User: The target is a DUF2262 domain-containing protein from Bacillus: SLRTANQLMQEQAKWDSSIKSFAANQLIDLAKDRKEQDESAEKQEELTLNQFISRISLESLHVYPQGEFEVYYHDGDLFWGHVIIVTGNINGSFHDAHIAG

The starting nanobody is: QVQLVESGGGLVQPGGSLRLSCAASGSIDSFDQMGWYRQAPGEQRESVASMTSKGRINYADSVKGRFTISRDNAKNTVALQMNSLKPEDTAVYYCHAAEFTRSGYVSYWGQGTQVTVSS

Co-folded model of the target and the binder:
Amino acid sequence: SLRTANQLMQEQAKWDSSIKSFAANQLIDLAKDRKEQDESAEKQEELTLNQFISRISLESLHVYPQGEFEVYYHDGDLFWGHVIIVTGNINGSFHDAHIAG
Amino acid sequence: QVQLVESGGGLVQPGGSLRLSCAASGSIDSFDQMGWYRQAPGEQRESVASMTSKGRINYADSVKGRFTISRDNAKNTVALQMNSLKPEDTAVYYCHAAEFTRSGYVSYWGQGTQVTVSS
Repeated sequence: SLRTANQLMQEQAKWDSSIKSFAANQLIDLAKDRKEQDESAEKQEELTLNQFISRISLESLHVYPQGEFEVYYHDGDLFWGHVIIVTGNINGSFHDAHIAG
Repeated sequence: QVQLVESGGGLVQPGGSLRLSCAASGSIDSFDQMGWYRQAPGEQRESVASMTSKGRINYADSVKGRFTISRDNAKNTVALQMNSLKPEDTAVYYCHAAEFTRSGYVSYWGQGTQVTVSS
């Protein structure tokens, strides 16, 4: 797990885009749905994947045996201040992206 | 209380097919997201396929082209058609539904149905 954390930190530029892209693909439609439910959003432009990715920011990294990790992102107000959690493995397999809080 | 009931699991040979079904108490249109997760022994639960209330679909890379998620509003079910099954697909498969509100992201889980791919 310490080795996993060190590897992710050493390769952060390579994984950052992949992890955020995974989160965006899993959650962007929920973010769009939130805007429609929360307000009359007829005047607002549709949220794009690039906008999703640019709004979220790394909060913390949690590591587990055998290359498993959990990454927490600040949501950039996409989800009312709830945290975004991505789980995966350093081998490039991502398991899930979800919201908590 | 939301209830999700899976069916359709079983034992199948490599290359075979199974169709999982998930029946929900209450309308499936009320959930913001529904989908399928799986968990093999000793591994973490992973997302397999998901569908939003607007019909957008996402698949895990390992199942793309082999699995198809669908909904049947007349039967109030969400299904997972699993083709070209491999031994690595062996897992307990869980139906999942989510409601997204200001107070949080609330998940509901079924009890799981075993899928075993073995000759």

Where is the site?

Model: It spans a helical stretch of the target from N25 to Q37, including acidic D29, D33 and E36, strand residues from H95 to I99, and loop residues F79, W80 and H82. All structures and outcomes here are computed predictions, untested by experiment. Numbering is sequential along each chain, not an antibody scheme, and the parent sequence means the best design so far.

User: In the binder's CDR3, F100 rests against target R34, F79, W80 and I99, while T101 and G104 graze the target loop. What is the expected outcome of F100I/T101S/G104Y?

Model: Binding is likely comparable to the parent sequence, which stays. I100 contacts target F79, H82 and I99. S101 gains a backbone hydrogen bond to H82 as binder R102 loses one, so the changes may cancel.

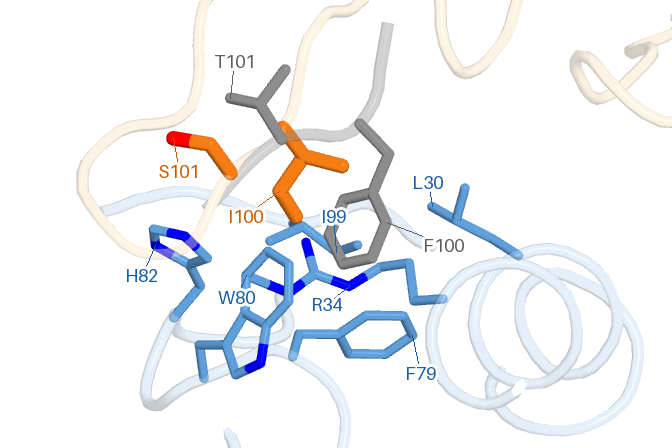
F100I and T101S near target F79, W80 and H82, with old side chains gray, new ones orange and target residues blue. The close-ups each come from a single predicted structure, whose polar contacts are dashed; only those that persist from model to model count as bonds in the text.

User: Binder Y105 lies against target L30 and I99, while D32, S103 and G104 make only glancing contact. Would you expect D32E/S103W/G104K/Y105K to help?

Model: No, it is predicted to hinder binding, and the mutant cannot be placed reliably. Replacing an aromatic ring with lysine beside hydrophobic residues is a plausible cause, though no mutation is isolated.

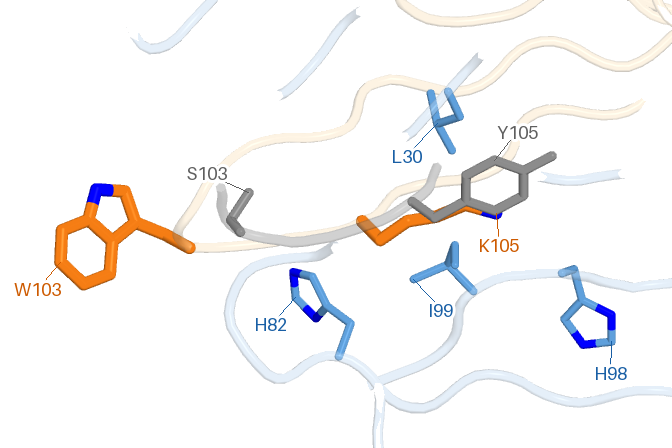
Y105K and S103W with target L30, H82, H98 and I99.

User: Binder K54 contacts target D33 and pairs with E36. Does K54R/F100L/T101L, which also changes the F100 packing and peripheral T101, improve or spoil binding?

Model: It is predicted to improve it, and becomes the parent sequence. R54 forms salt bridges with both target D33 and E36, L100 meets L30, F79 and W80, and L101 stays peripheral. Arginine's broad charged group may suit the acidic helix, but the credit belongs to the set.

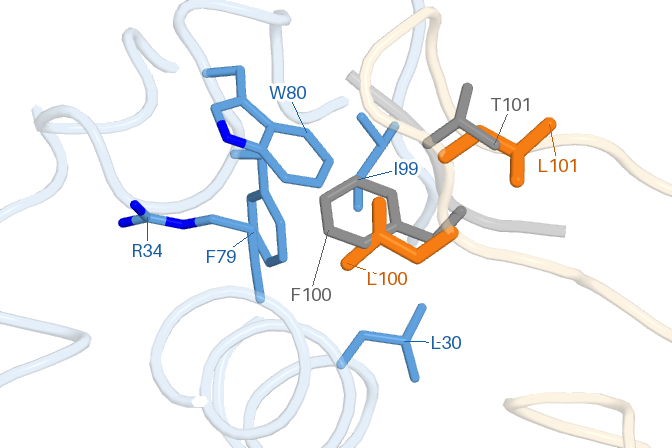
F100L and T101L with target L30, F79 and W80.

User: How does R54K/L101T/S103P/G104P stack up? It changes that bridging arginine and three binder residues that skim target H82.

Model: Far behind in predicted binding, with no dependable pose. Two mutations merely restore starting residues, so I suspect the prolines, which restrict the backbone and could distort CDR3.

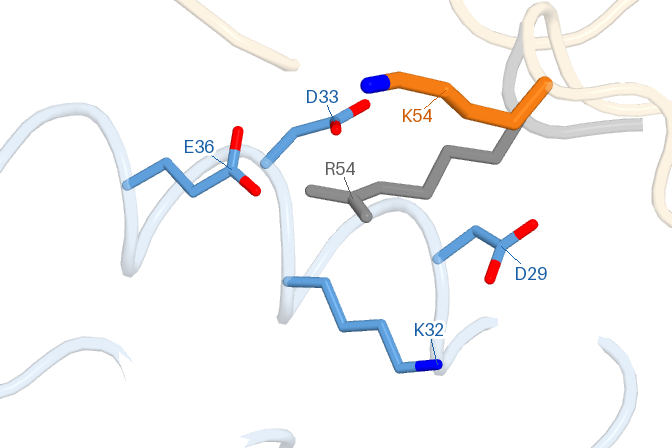
R54K laid onto the earlier pose, beside target D29, K32, D33 and E36.

User: Binder S53 only brushes target D33. Give the expected outcome of S53R.

Model: Predicted binding improves, and R53 is carried forward. It still hardly reaches D33, although binder S50 gains a hydrogen bond to target Q26. Direct contacts explain little; longer-range attraction to the acidic helix may contribute.

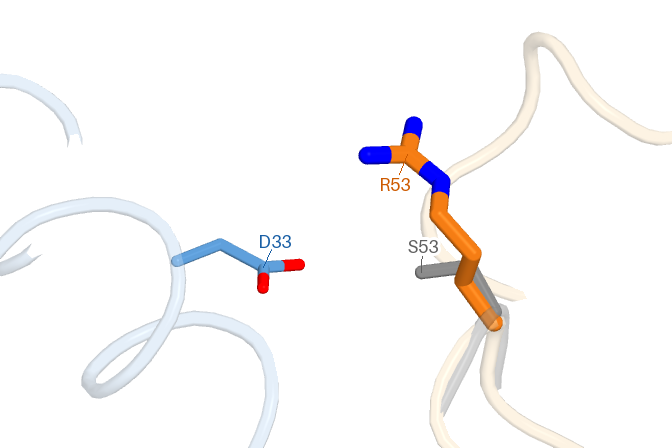
S53R beside target D33.

User: The binder's own D29 has no steady contact, and L101 and S103 skim the target's loops. Should D29G/L101S/S103H help?

Model: No, modelled engagement seems unaffected, so the parent sequence stays. The new residues are just as peripheral, and binder D32 loses its packing against target L30 at no evident cost.

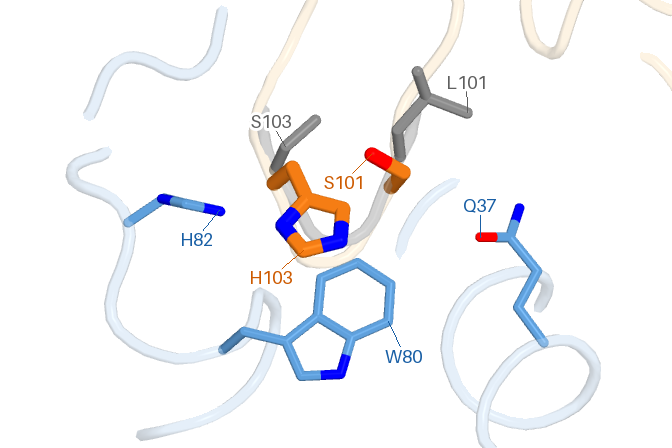
L101S and S103H with target Q37, W80 and H82.

User: Binder D32 contacts target L30, S50 bonds to Q26, R54 bridges D33 and E36, and Y105 covers L30, H98 and I99. Does D32L/S50T/R54I/Y105G tend to improve or spoil binding?

Model: It is predicted to spoil it badly, and no convincing complex emerges. Isoleucine cannot form salt bridges and glycine has no side chain to pack, so two anchors probably go at once.

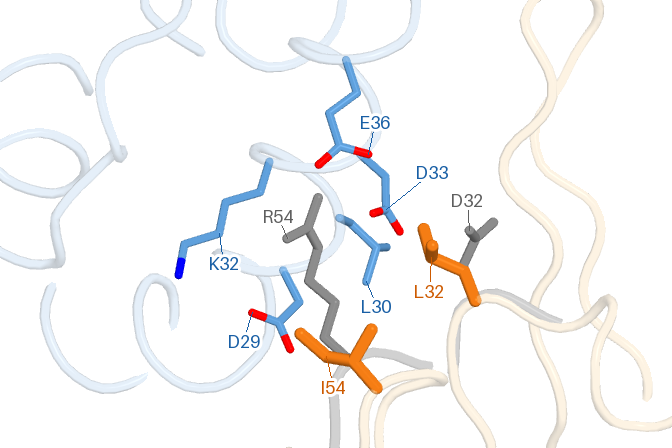
R54I and D32L laid onto the earlier pose, near target L30, D33 and E36.

User: Binder S103 sits at the fringe of target H82 and G101. How does S103H alone compare with the parent sequence?

Model: Roughly level in predicted binding, and it is not kept. H103 only grazes H82, and the bond from binder S50 to target Q26 disappears without apparent penalty.

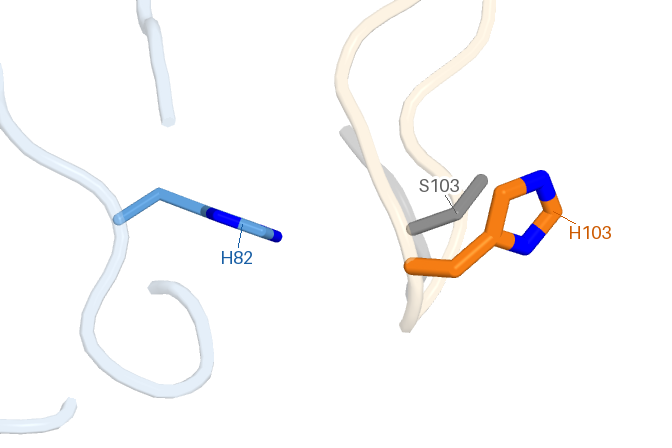
S103H beside target H82.

User: Report the expected outcome of D29S, at a binder position with no lasting target contact.

Model: Likely comparable, so nothing is carried forward. S29 also finds no partner, which probably explains the indifference. Binder S50 again loses its bond.

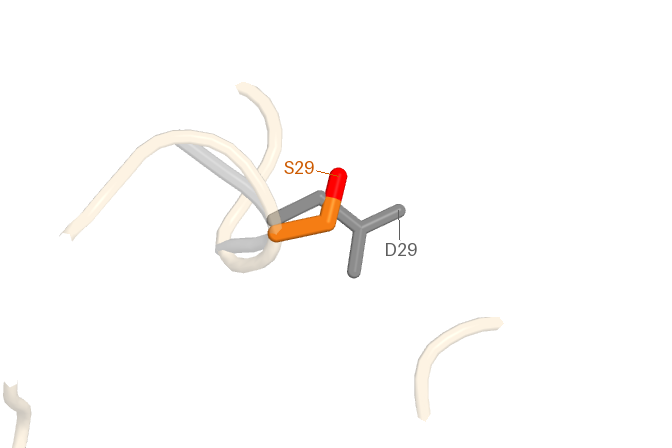
Binder D29S, with no target residue close enough to draw.

User: Back at the edge of target H82 and G101, would you expect S103K to help?

Model: No, predicted engagement is about the same, and the parent sequence stays. K103 makes the same faint contacts, and binder S50's bond drops out once more. Serine, histidine and lysine seem interchangeable here, presumably because so little touches the target.

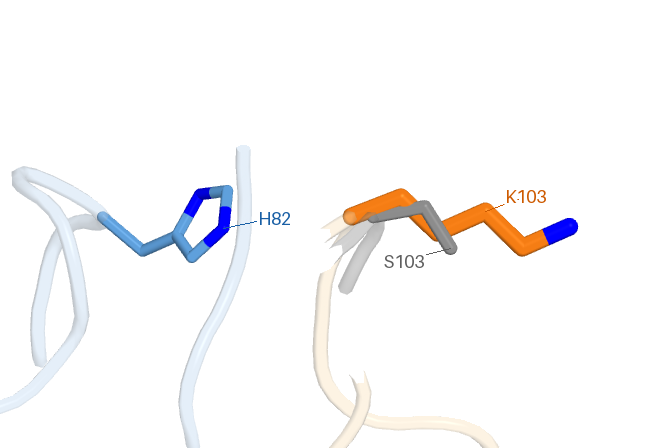
S103K beside target H82.

User: Binder R56 hydrogen-bonds to target N25 and leans on I28 and D29. Does D32L/R54I/R56K/G104E, which also alters D32 by target L30, the bridging R54 and peripheral G104, improve or spoil binding?

Model: It spoils predicted binding severely, leaving the pose uncertain. Both mutants containing D32L/R54I fare very poorly. Losing R54's salt bridges is a reasonable explanation, but those two mutations are never separated.

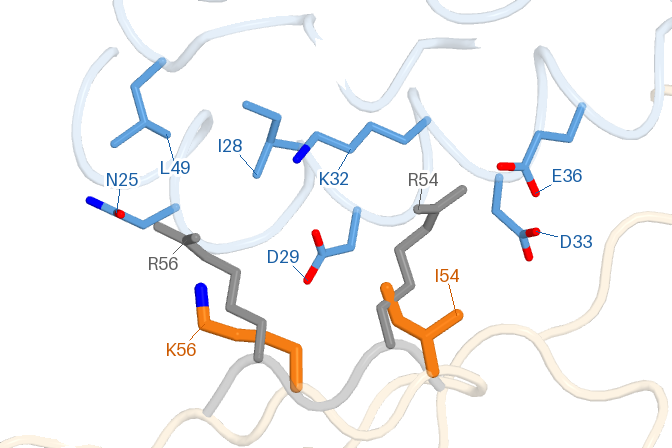
R56K and R54I with target N25, D29, D33 and E36.

User: Binder Q33 bonds to the backbone of target Q26, while R53 brushes D33 and L101 brushes W80 and H82. How does Q33L/R53S/L101T stack up?

Model: Behind the parent sequence in predicted binding. L33 has no steady contact, T101 gains a backbone hydrogen bond to target H82, and contacts along the helix rearrange. Giving up R53 probably contributes, since it helps on its own.

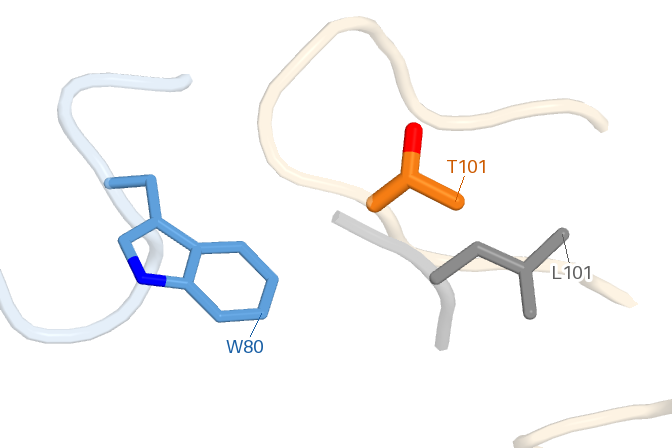
L101T beside target W80.

User: Binder T52 hydrogen-bonds to target D29, and Y105 lies across L30, H98 and I99. What outcome is expected for T52L/Y105F?

Model: Binding is predicted to be greatly impaired. L52 touches target D29 and L30 but cannot make the side-chain hydrogen bond, and F105 retains only I99. Each mutation removes a hydroxyl, and either loss, or leucine's extra bulk, could be responsible.

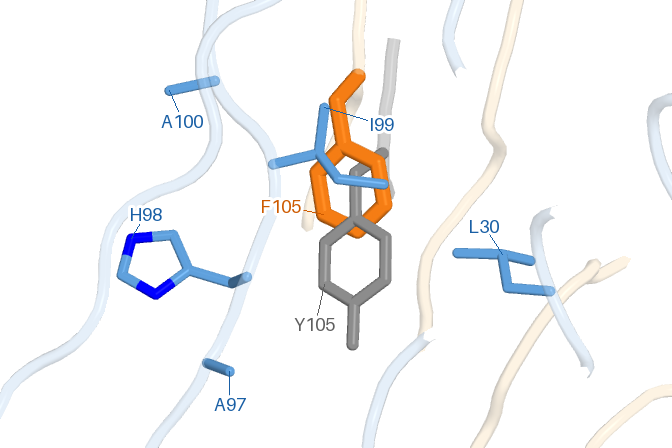
Y105F with target L30, H98 and I99.

User: Binder N58 nestles against target N25 and Q26, bonding to the N25 backbone. Would N58K help?

Model: No, it is expected to hinder engagement severely, and the binder finds no reliable placement. A long, charged lysine may be unable to reproduce asparagine's close polar fit.

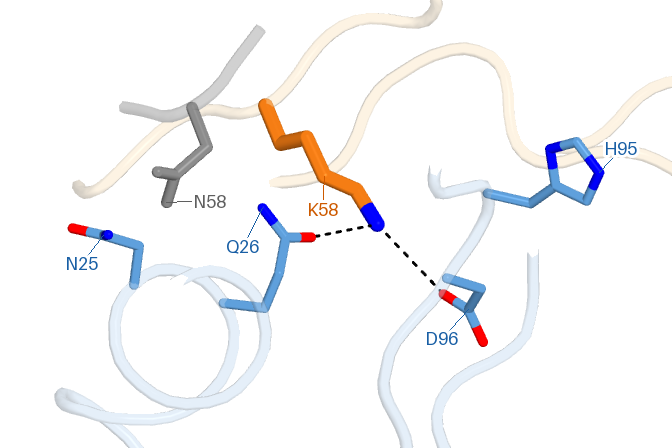
N58K with target N25, Q26, H95 and D96.

User: Does N58H/G104E improve or spoil binding? It replaces that same asparagine and the binder glycine skimming target H82.

Model: It improves predicted binding and becomes the parent sequence. H58 preserves asparagine's contacts, suggesting that a compact hydrogen-bonding group fits, while E104 stays peripheral. Binder S47 and T52 gain hydrogen bonds to target Q26 and D33, respectively. Binder Q33 loses its bond, and binder D32 leaves target L30 and the like-charged D33, perhaps easing repulsion. Neither mutation can be credited alone.

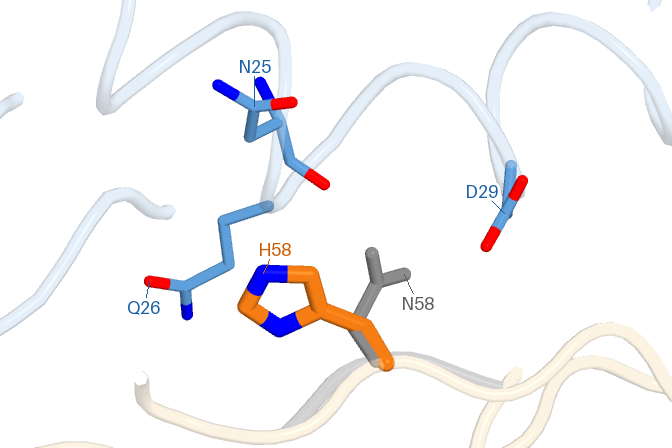
N58H with the old binder laid onto the new pose, near target N25, Q26 and D29.

User: Binder S30 has no steady contact, and Q33, I57 and S103 now lightly touch target L30, D29 and H82, respectively. Where does S30I/Q33L/I57T/S103H stand against the parent sequence?

Model: Ahead in predicted binding, so all four are kept. L33 settles against target L30, the others make little or no contact, and binder R56 no longer has an unfavorable charge pairing with target K32. The leucine contact may help, but it is absent in the earlier Q33L mutant, so it seems to depend on context.

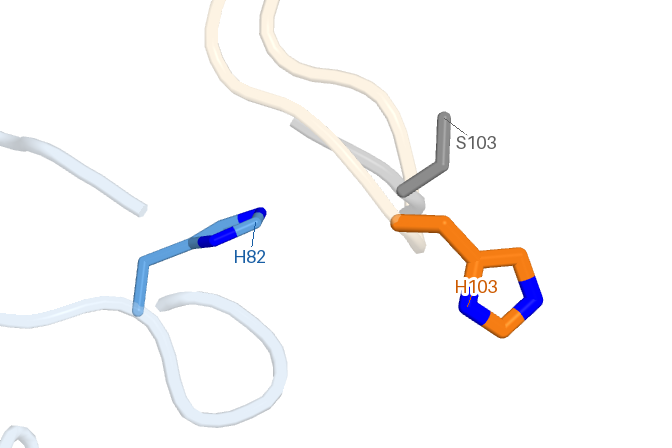
S103H next to target H82.

User: Binder R53 now makes a backbone hydrogen bond to target D33. Report the expected outcome of R53E.

Model: Predicted binding is impaired, so R53 stays. E53 keeps the backbone bond, and binder R56's charge again lies near target K32. Glutamate is probably repelled by the acidic helix, a charge effect that also fits arginine's advantage over serine.

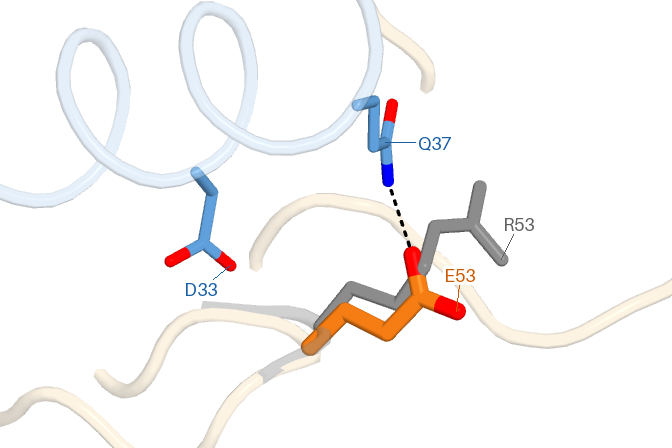
R53E with target D33 and Q37.

User: Which design is best overall?

Model: The one carrying S30I/Q33L/S53R/K54R/I57T/N58H/F100L/T101L/S103H/G104E, which has a confidently modelled interface and is predicted to bind far better than the start: QVQLVESGGGLVQPGGSLRLSCAASGSIDIFDLMGWYRQAPGEQRESVASMTRRGRTHYADSVKGRFTISRDNAKNTVALQMNSLKPEDTAVYYCHAAELLRHEYVSYWGQGTQVTVSS

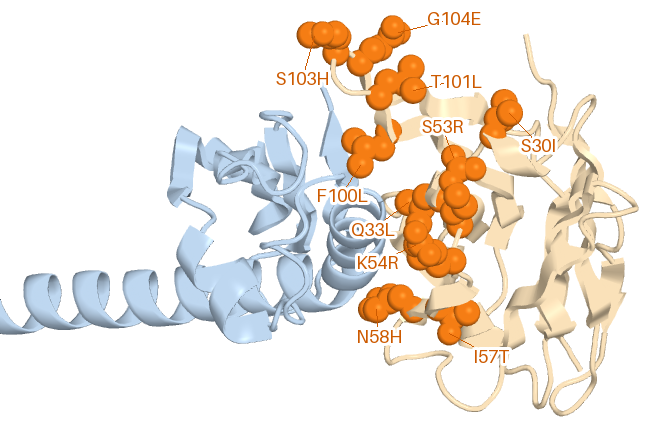
The final complex, with the target pale blue, the binder pale orange and side chains that differ from the start as orange spheres.

User: What does this target want from a binder?

Model: The predictions favor positive charge facing the acidic helix. In the final model, binder R54 pairs with target E36, R56 pairs with D33 and E36, and R53 lies alongside D33. Position 53 has the cleanest evidence, with arginine ahead of both serine and glutamate. At binder position 58, the predictions favor histidine or asparagine bonding to the target N25 backbone.

They also favor hydrophobic cover nearby: binder L33 and L100 on target L30, L100 on F79 and W80, and Y105 on I99. Binder T52 adds a hydrogen bond to target D33, and framework Y37 and S47, which are never mutated, bond to target D96 and H95. Binder positions 29 and 103 tolerate several side chains.

The predictions argue against lysine at binder position 58 and glutamate at 53. Less certainly, since these changes come in groups, they disfavor prolines at 103 and 104, D32L with R54I, leucine at 52 and replacing Y105.